Single replacements in a nanobody against ribosomal protein bS16

The target is bacterial small ribosomal subunit protein bS16: MVKLRMQRGGKTHRPFYKIVATHGTRKRDGDYIERIGSYDSIVTPPKVTIDEAKALKWLSQGAQPSDTVKSLLRKAGILHKWRLTAKGMAAEEIQAEMEKWRAKQGEKAAAKRVKKTKALKKKTETKAEVKTEPAAPAAE

The starting nanobody, numbered sequentially along its chain, is: EVQLVESGGGLVQAGGSLRLSCVASGITIGNKAMAWYRQPPGNERDWVATIVGGEIYYADSVKGRFTVSRDNAKNTLYLQMNSLEPEDTATYYCWDLYNRIWGQGTLVTVSS

The two are predicted to dock like this:
């Protein structure tokens, strides 16, 4: 089984990570099948580079990303694009859907900030029941 | 109910050929991401090939010997296996990547 994971870079004094595809039984640093990106934590904000074509190729092979890599792929929109691709959606439709998705992520981020601000105000005035929002459908 | 049913496995001599079929019901294969995996006796399932849209990807171990195709009129995914080797002995599975559904598998045994 192939995994997508972070692997410490070559310079020991610089926190740099490769994002790599590895065989699931391999545990050694420096031994990987293919590099798909990088995470440079020295700069602020961290510089993240992911080759989308390579990431989608490995996802198409059932590669399992680590929690950290999964988060990076999600933030980049690559996981969403992968699901649309797997549905058999045409390239032009995928592009339109990705634009919609990115807009919704911006709206969700803004709404989350407003909800957090309201919760802080409630703590100083009155207590109210926690509002439950529908969870996104979980993959099974 | 979504179902994938593999067939076409059997005993074959090294150097021989087989064509596996995976018939889908409850879904239309269309341009969906579909894959072939295999599980050698006593080992984990290994990826063999994926077809997604107009692209087909193969594991290095089967590249040039195996060919994936699909027939949307029959709602069927195919795996043509040529130049079979004993290490190709495994149970072969069809996989729907989007719905994350496995078929039951079909056994291929390659004798030397």
């Amino acid at each position: 089984m192939v995994k997508l994971r972070m692997q410490r870079g070559g310079k020991t004094h610089r926190p740099f990570y490769k994002i790599v595809a590895t065989h699931g039984t391999r545990k050694r640093d420096g031994d990987y099948i293919e590099r798909i990106g990088s995470y440079d934590s020295i700069v602020t904000p961290p510089k993240v580079t992911i080759d989308e074509a390579k990431a989608l190729k490995w996802l198409s092979q059932g590669a399992q990303p680590s929690d950290t890599v999964k988060s990076l792929l999600r933030k980049a929109g690559i996981l969403h694009k992968w699901r649309l691709t797997a549905k058999g959606m045409a390239a032009e439709e995928i592009q339109a859907e990705m634009e919609k998705w990115r807009a919704k992520q911006g709206e969700k981020a803004a709404a989350k900030r407003v909800k957090k601000t309201k919760a802080l105000k409630k703590k100083t005035e009155t207590k109210a029941e926690v509002k439950t929002e529908p969870a996104a459908p979980a993959a099974e | 109910e979504v179902q994938l049913v593999e067939s076409g496995g059997g005993l074959v001599q090294a150097g021989g050929s087989l064509r596996l079929s995976c018939v889908a019901s409850g879904i239309t294969i269309g341009n969906k991401a579909m894959a072939w995996y295999r599980q050698p006796p006593g080992n984990e399932r290994d990826w063999v090939a994926t077809i997604v849209g107009g692209e087909i990807y193969y594991a290095d171990s089967v590249k040039g010997r195996f060919t994936v195709s699909r027939d949307n009129a029959k709602n069927t995914l195919y795996l043509q296996m040529n130049s079979l080797e004993p290490e190709d002995t495994a149970t072969y599975y069809c996989w729907d990547l989007y719905n994350r559904i496995w078929g039951q598998g079909t056994l291929v045994t390659v004798s030397s």

Nothing here comes from a binding experiment; every structure and outcome is a prediction.

The first mutant, M34L in the binder's CDR1, is predicted to be neutral. Neither methionine nor the similarly hydrophobic leucine keeps a steady contact with the target, and the starting design remains the running best.

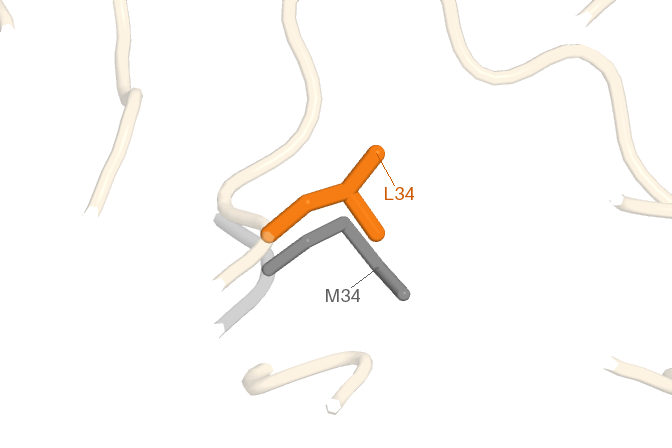
M34L, with the old side chain gray and the new one orange; target residues, blue in the close-ups, are too distant to appear here. Only one of the repeated predictions is pictured each time, with dashes for its possible hydrogen bonds; only those that persist from model to model count as bonds in the text.

R100K in CDR3 brings no predicted gain or loss. The positive charge is conserved and neither side chain engages the target consistently. The running best keeps R100.

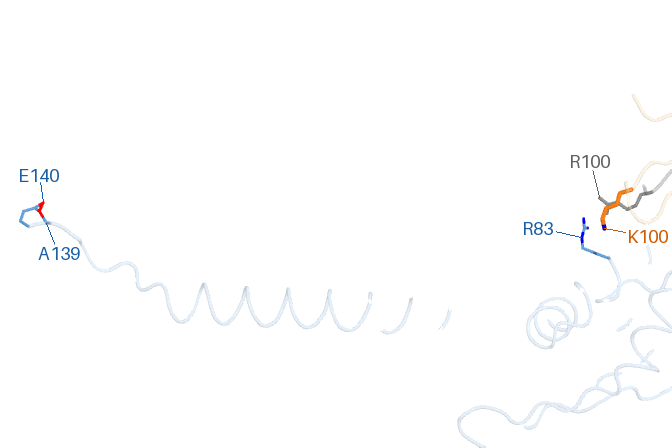
R100K with target residues R83, A139 and E140.

N99D, also in CDR3, is computed to be favorable. The contacts do not explain this, since neither residue touches the target steadily. The added negative charge may complement a target rich in lysine and arginine from a distance, but that is only an inference. This mutant becomes the running best.

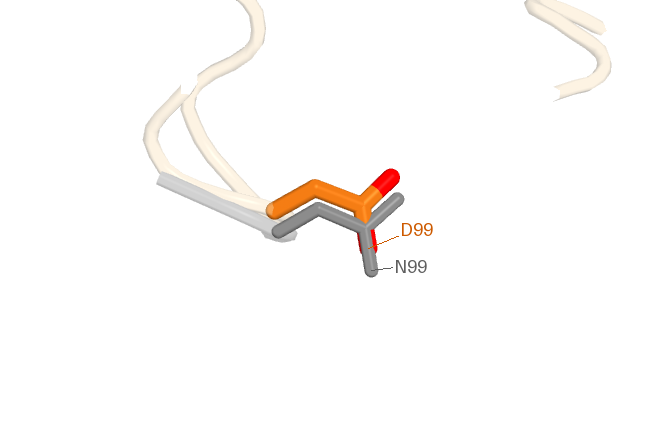
N99D, with no target residue near enough to draw.

I56L in CDR2 is predicted to be tolerated, with no advantage. It moves a branch in a hydrophobic side chain that has no lasting target contact before or after, and it is not kept.

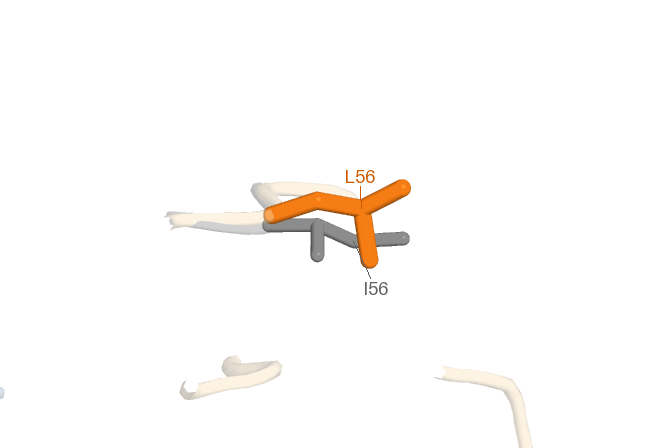
I56L, with no target residue within drawing range.

For Y57F in CDR2, the predicted effect is neutral. The ring only grazes the target's S60 with or without its hydroxyl, which suggests that the hydroxyl contributes little. Y57 stays.

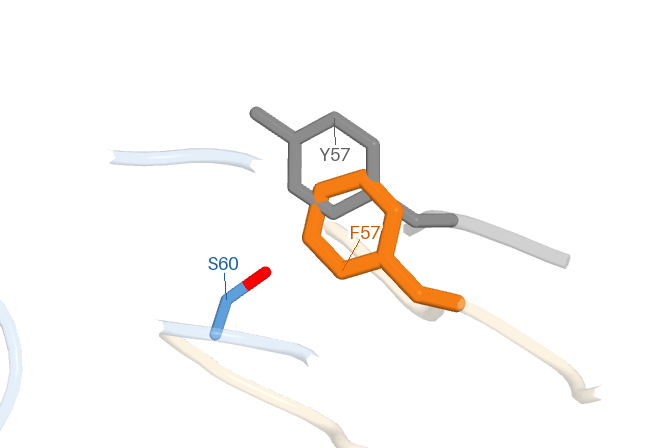
Y57F beside the target's S60.

Y98N in CDR3 gives a large predicted loss. The tyrosine lies against the target's R83, A86 and K87, whereas asparagine reaches only A86. An aromatic ring can cover both an alanine methyl and the aliphatic stems of arginine and lysine, and a short polar amide is probably a poor substitute. The running best is unchanged.

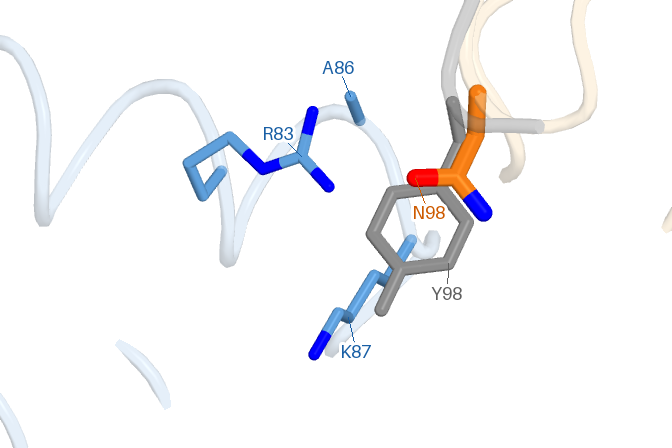
Y98N with the target's R83, A86 and K87.

Y98R is predicted to be severely damaging. The complex can no longer be modelled with confidence, so there are no new contacts to interpret. A positive charge beside the target's R83 and K87 is a plausible liability, as is the missing ring. The replacement is dropped.

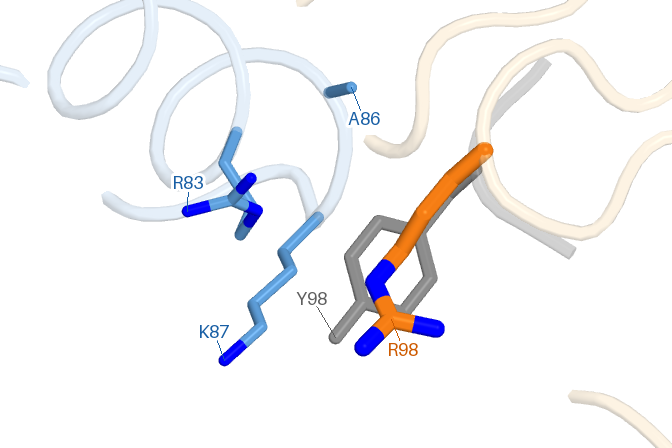
Y98R near target residues R83, A86 and K87.

M34L, now made with D99 present, is computed to be neutral. Position 34 again lacks a steady target contact with either side chain, and methionine is retained.

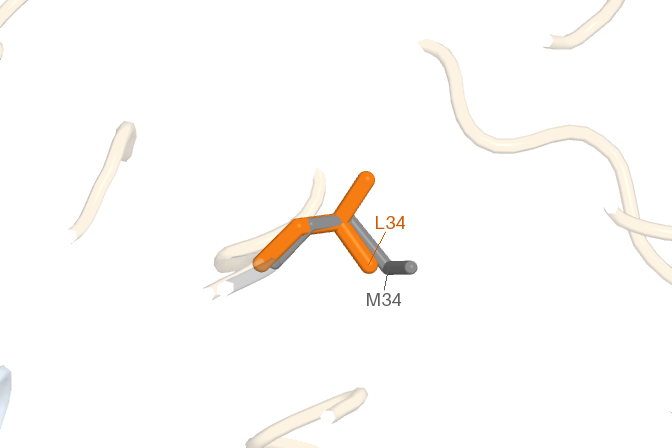
M34L, with no target residue close enough to show.

Y98G is inferior by the score, though by less than Y98N or Y98R. Glycine only brushes the target's R83, A86 and K87, and the effects spread. The binder's Y37 loses its hydrogen bond to the backbone of target Q61, and binder L97 gives up its contact with target S60, against which binder Y57 now settles. Binder R100 also comes close to the like-charged R83 of the target. The ring may therefore help to seat the rest of the interface, and Y98 is kept.

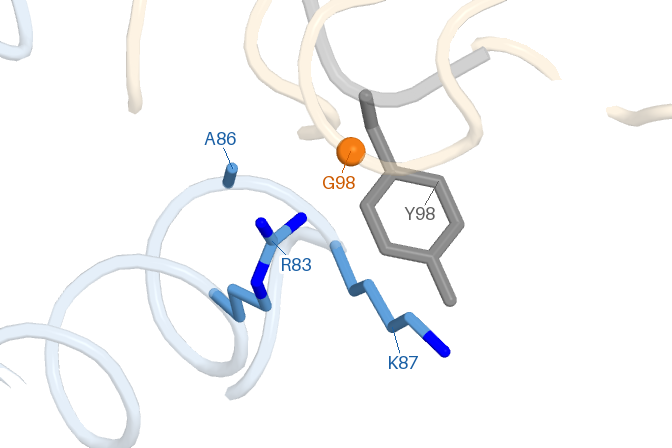
Y98G opposite the target's R83, A86 and K87.

Y57N yields a predicted gain. The marginal contact between tyrosine and the target's S60 disappears, and asparagine makes no steady one of its own. Elsewhere, the binder's framework Y37 gains a hydrogen bond to the backbone of target G62. Since phenylalanine at 57 made no difference, shedding the ring may be what lets the binder settle a little differently. The running best now carries N57 and D99.

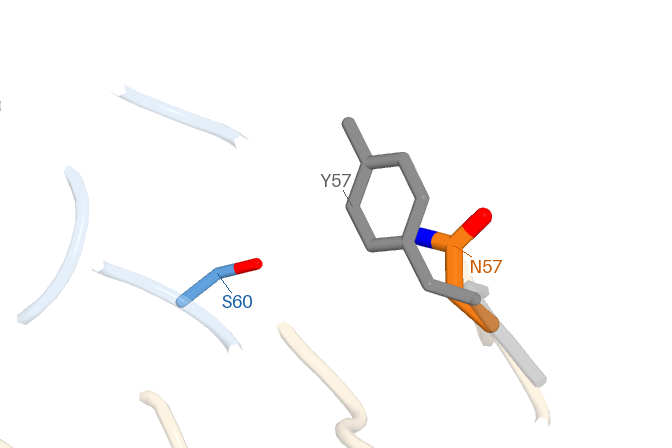
Y57N next to target residue S60.

T50Y in CDR2 is computed to be strongly unfavorable. Threonine rests against the target's S60 and hydrogen bonds to its backbone. With tyrosine the binder adopts a different pose, in which the ring meets target W82 and A86 instead. The larger side chain probably cannot fit where threonine places its hydroxyl, and T50 stays.

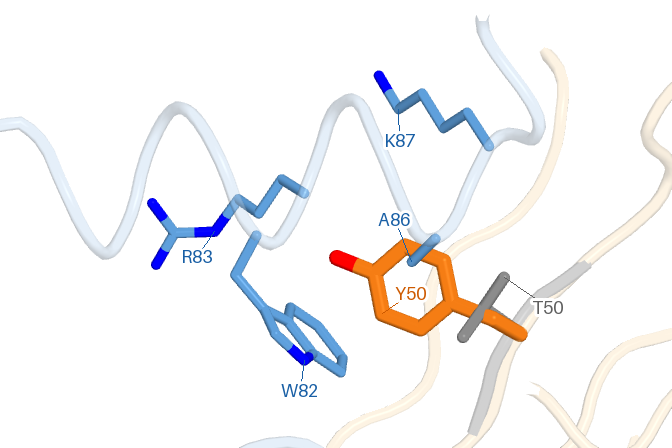
T50Y with target W82, R83, A86 and K87, the old binder laid onto the new pose.

Y98K is predicted to be highly deleterious. In the current running best the tyrosine contacts the target's A86 and K87, and lysine does the same, so the contacts alone do not account for the loss. Trading a flat ring for a flexible, positively charged chain next to target K87 is a likely cost. The mutant is set aside.

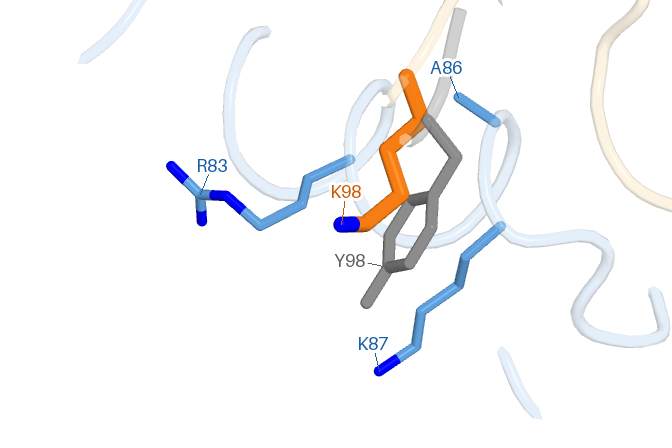
Y98K with target residues R83, A86 and K87.

K32W in CDR1 is far inferior by the score. Both side chains lie against the target's K87, but in the mutant the binder's V52 loses contact with target T85. The bulky indole may push the binder off this helix, although the contacts give only a partial explanation. K32 is retained.

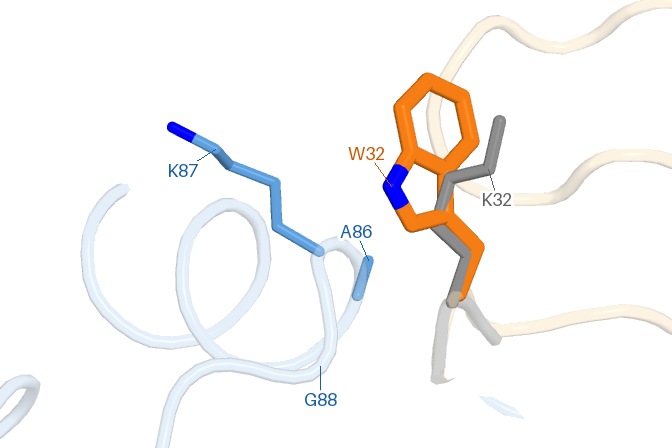
K32W beside the target's A86, K87 and G88.

L97F in CDR3 is predicted to be advantageous. Leucine sits against the target's S60 and W82, and phenylalanine keeps both while also reaching G62. The broader ring presumably fills the space between the tryptophan and the exposed glycine backbone more completely. Binder V52 loses contact with target T85 here too, so that contact appears dispensable and is unlikely to explain the K32W result by itself. F97 joins N57 and D99 in the running best.

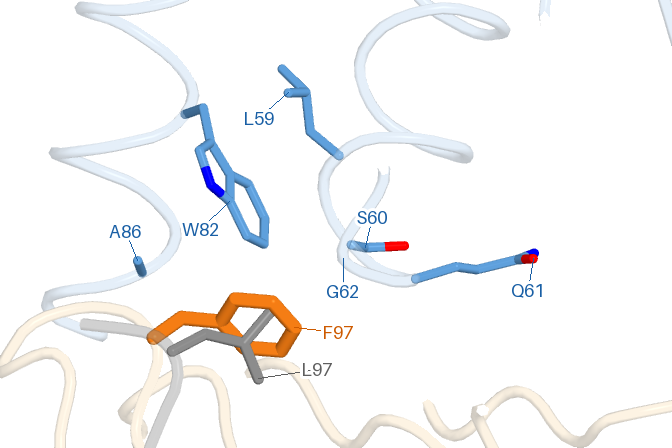
L97F among target residues L59, S60, Q61, G62, W82 and A86.

With Y98D comes a large predicted loss. The tyrosine it replaces covers the target's R83, A86 and K87, and the mutant yields no reliable binding pose. Aspartate might seem to suit these basic neighbors, yet it fares badly, as arginine and lysine did. This suggests that the site needs surface coverage more than an opposite charge. The running best stands.

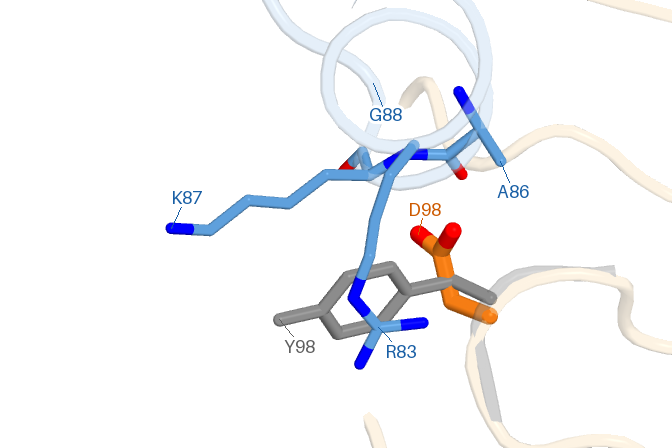
Y98D with target R83, A86, K87 and G88, the mutant laid onto the earlier design's pose.

Y98L is computed to be unfavorable, though less so than the polar and charged replacements here. Leucine keeps the target's R83 and K87 but loses A86, while binder V52 regains target T85. A nonpolar side chain seems to do part of the ring's job. Given that glycine was also among the milder losses, placing a polar group in this spot may carry a cost beyond removing the ring. Y98 remains.

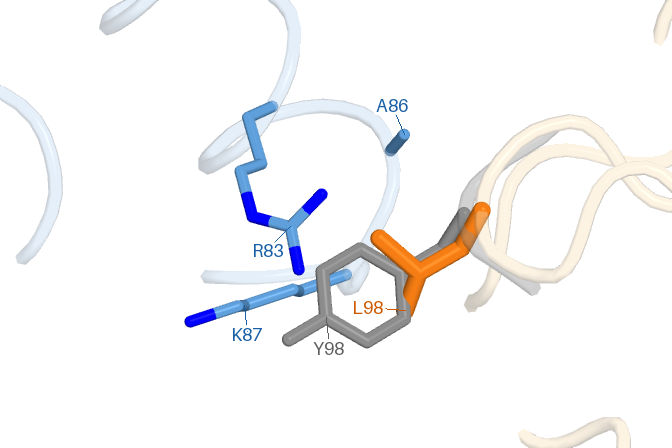
Y98L against the target's R83, A86 and K87.

The overall best design combines Y57N, L97F and N99D. It is far superior to the start by the score, and its interface is modelled with confidence.

Its sequence is: EVQLVESGGGLVQAGGSLRLSCVASGITIGNKAMAWYRQPPGNERDWVATIVGGEINYADSVKGRFTVSRDNAKNTLYLQMNSLEPEDTATYYCWDFYDRIWGQGTLVTVSS

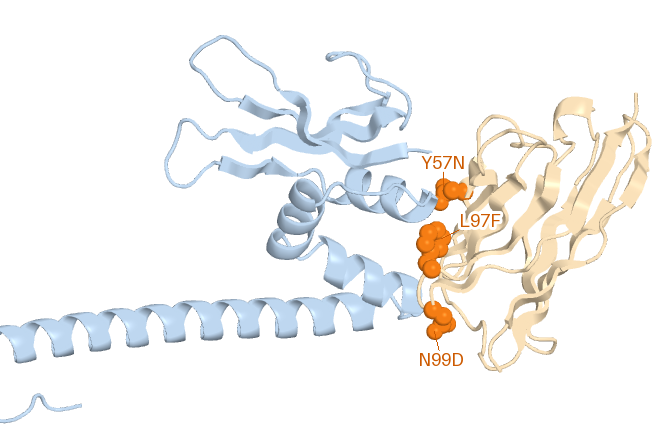
The final complex, with the target pale blue, the binder pale orange and the side chains that differ from the start as orange spheres.

The predictions favor a binder that combines aromatic packing with hydrogen bonds to the target's backbone. In CDR3, they favor phenylalanine over leucine at 97, against target S60, G62 and W82, and tyrosine at 98, across target R83, A86 and K87. Binder T50 supplies a small hydroxyl-bearing side chain for the backbone of target S60. From the framework, Y37 bonds to the backbone of target Q61 and G62, E44 bonds to that of target M1, and W47 lies against target Q61. In CDR1, A33 nestles against target W82 and A86 and shares a backbone hydrogen bond with A86, while K32 and N31 meet target K87 and G88, respectively. Binder positions 31, 33, 37, 44 and 47 were never varied, so their roles rest on the modelled contacts alone.

Away from direct contact, the predictions prefer asparagine to an aromatic ring at binder position 57 and aspartate to asparagine at 99, and they are indifferent to the conservative replacements tried at 34, 56 and 100. They disfavor bulky aromatics at 32 and 50, and every tested departure from tyrosine at 98, above all to a polar or charged side chain.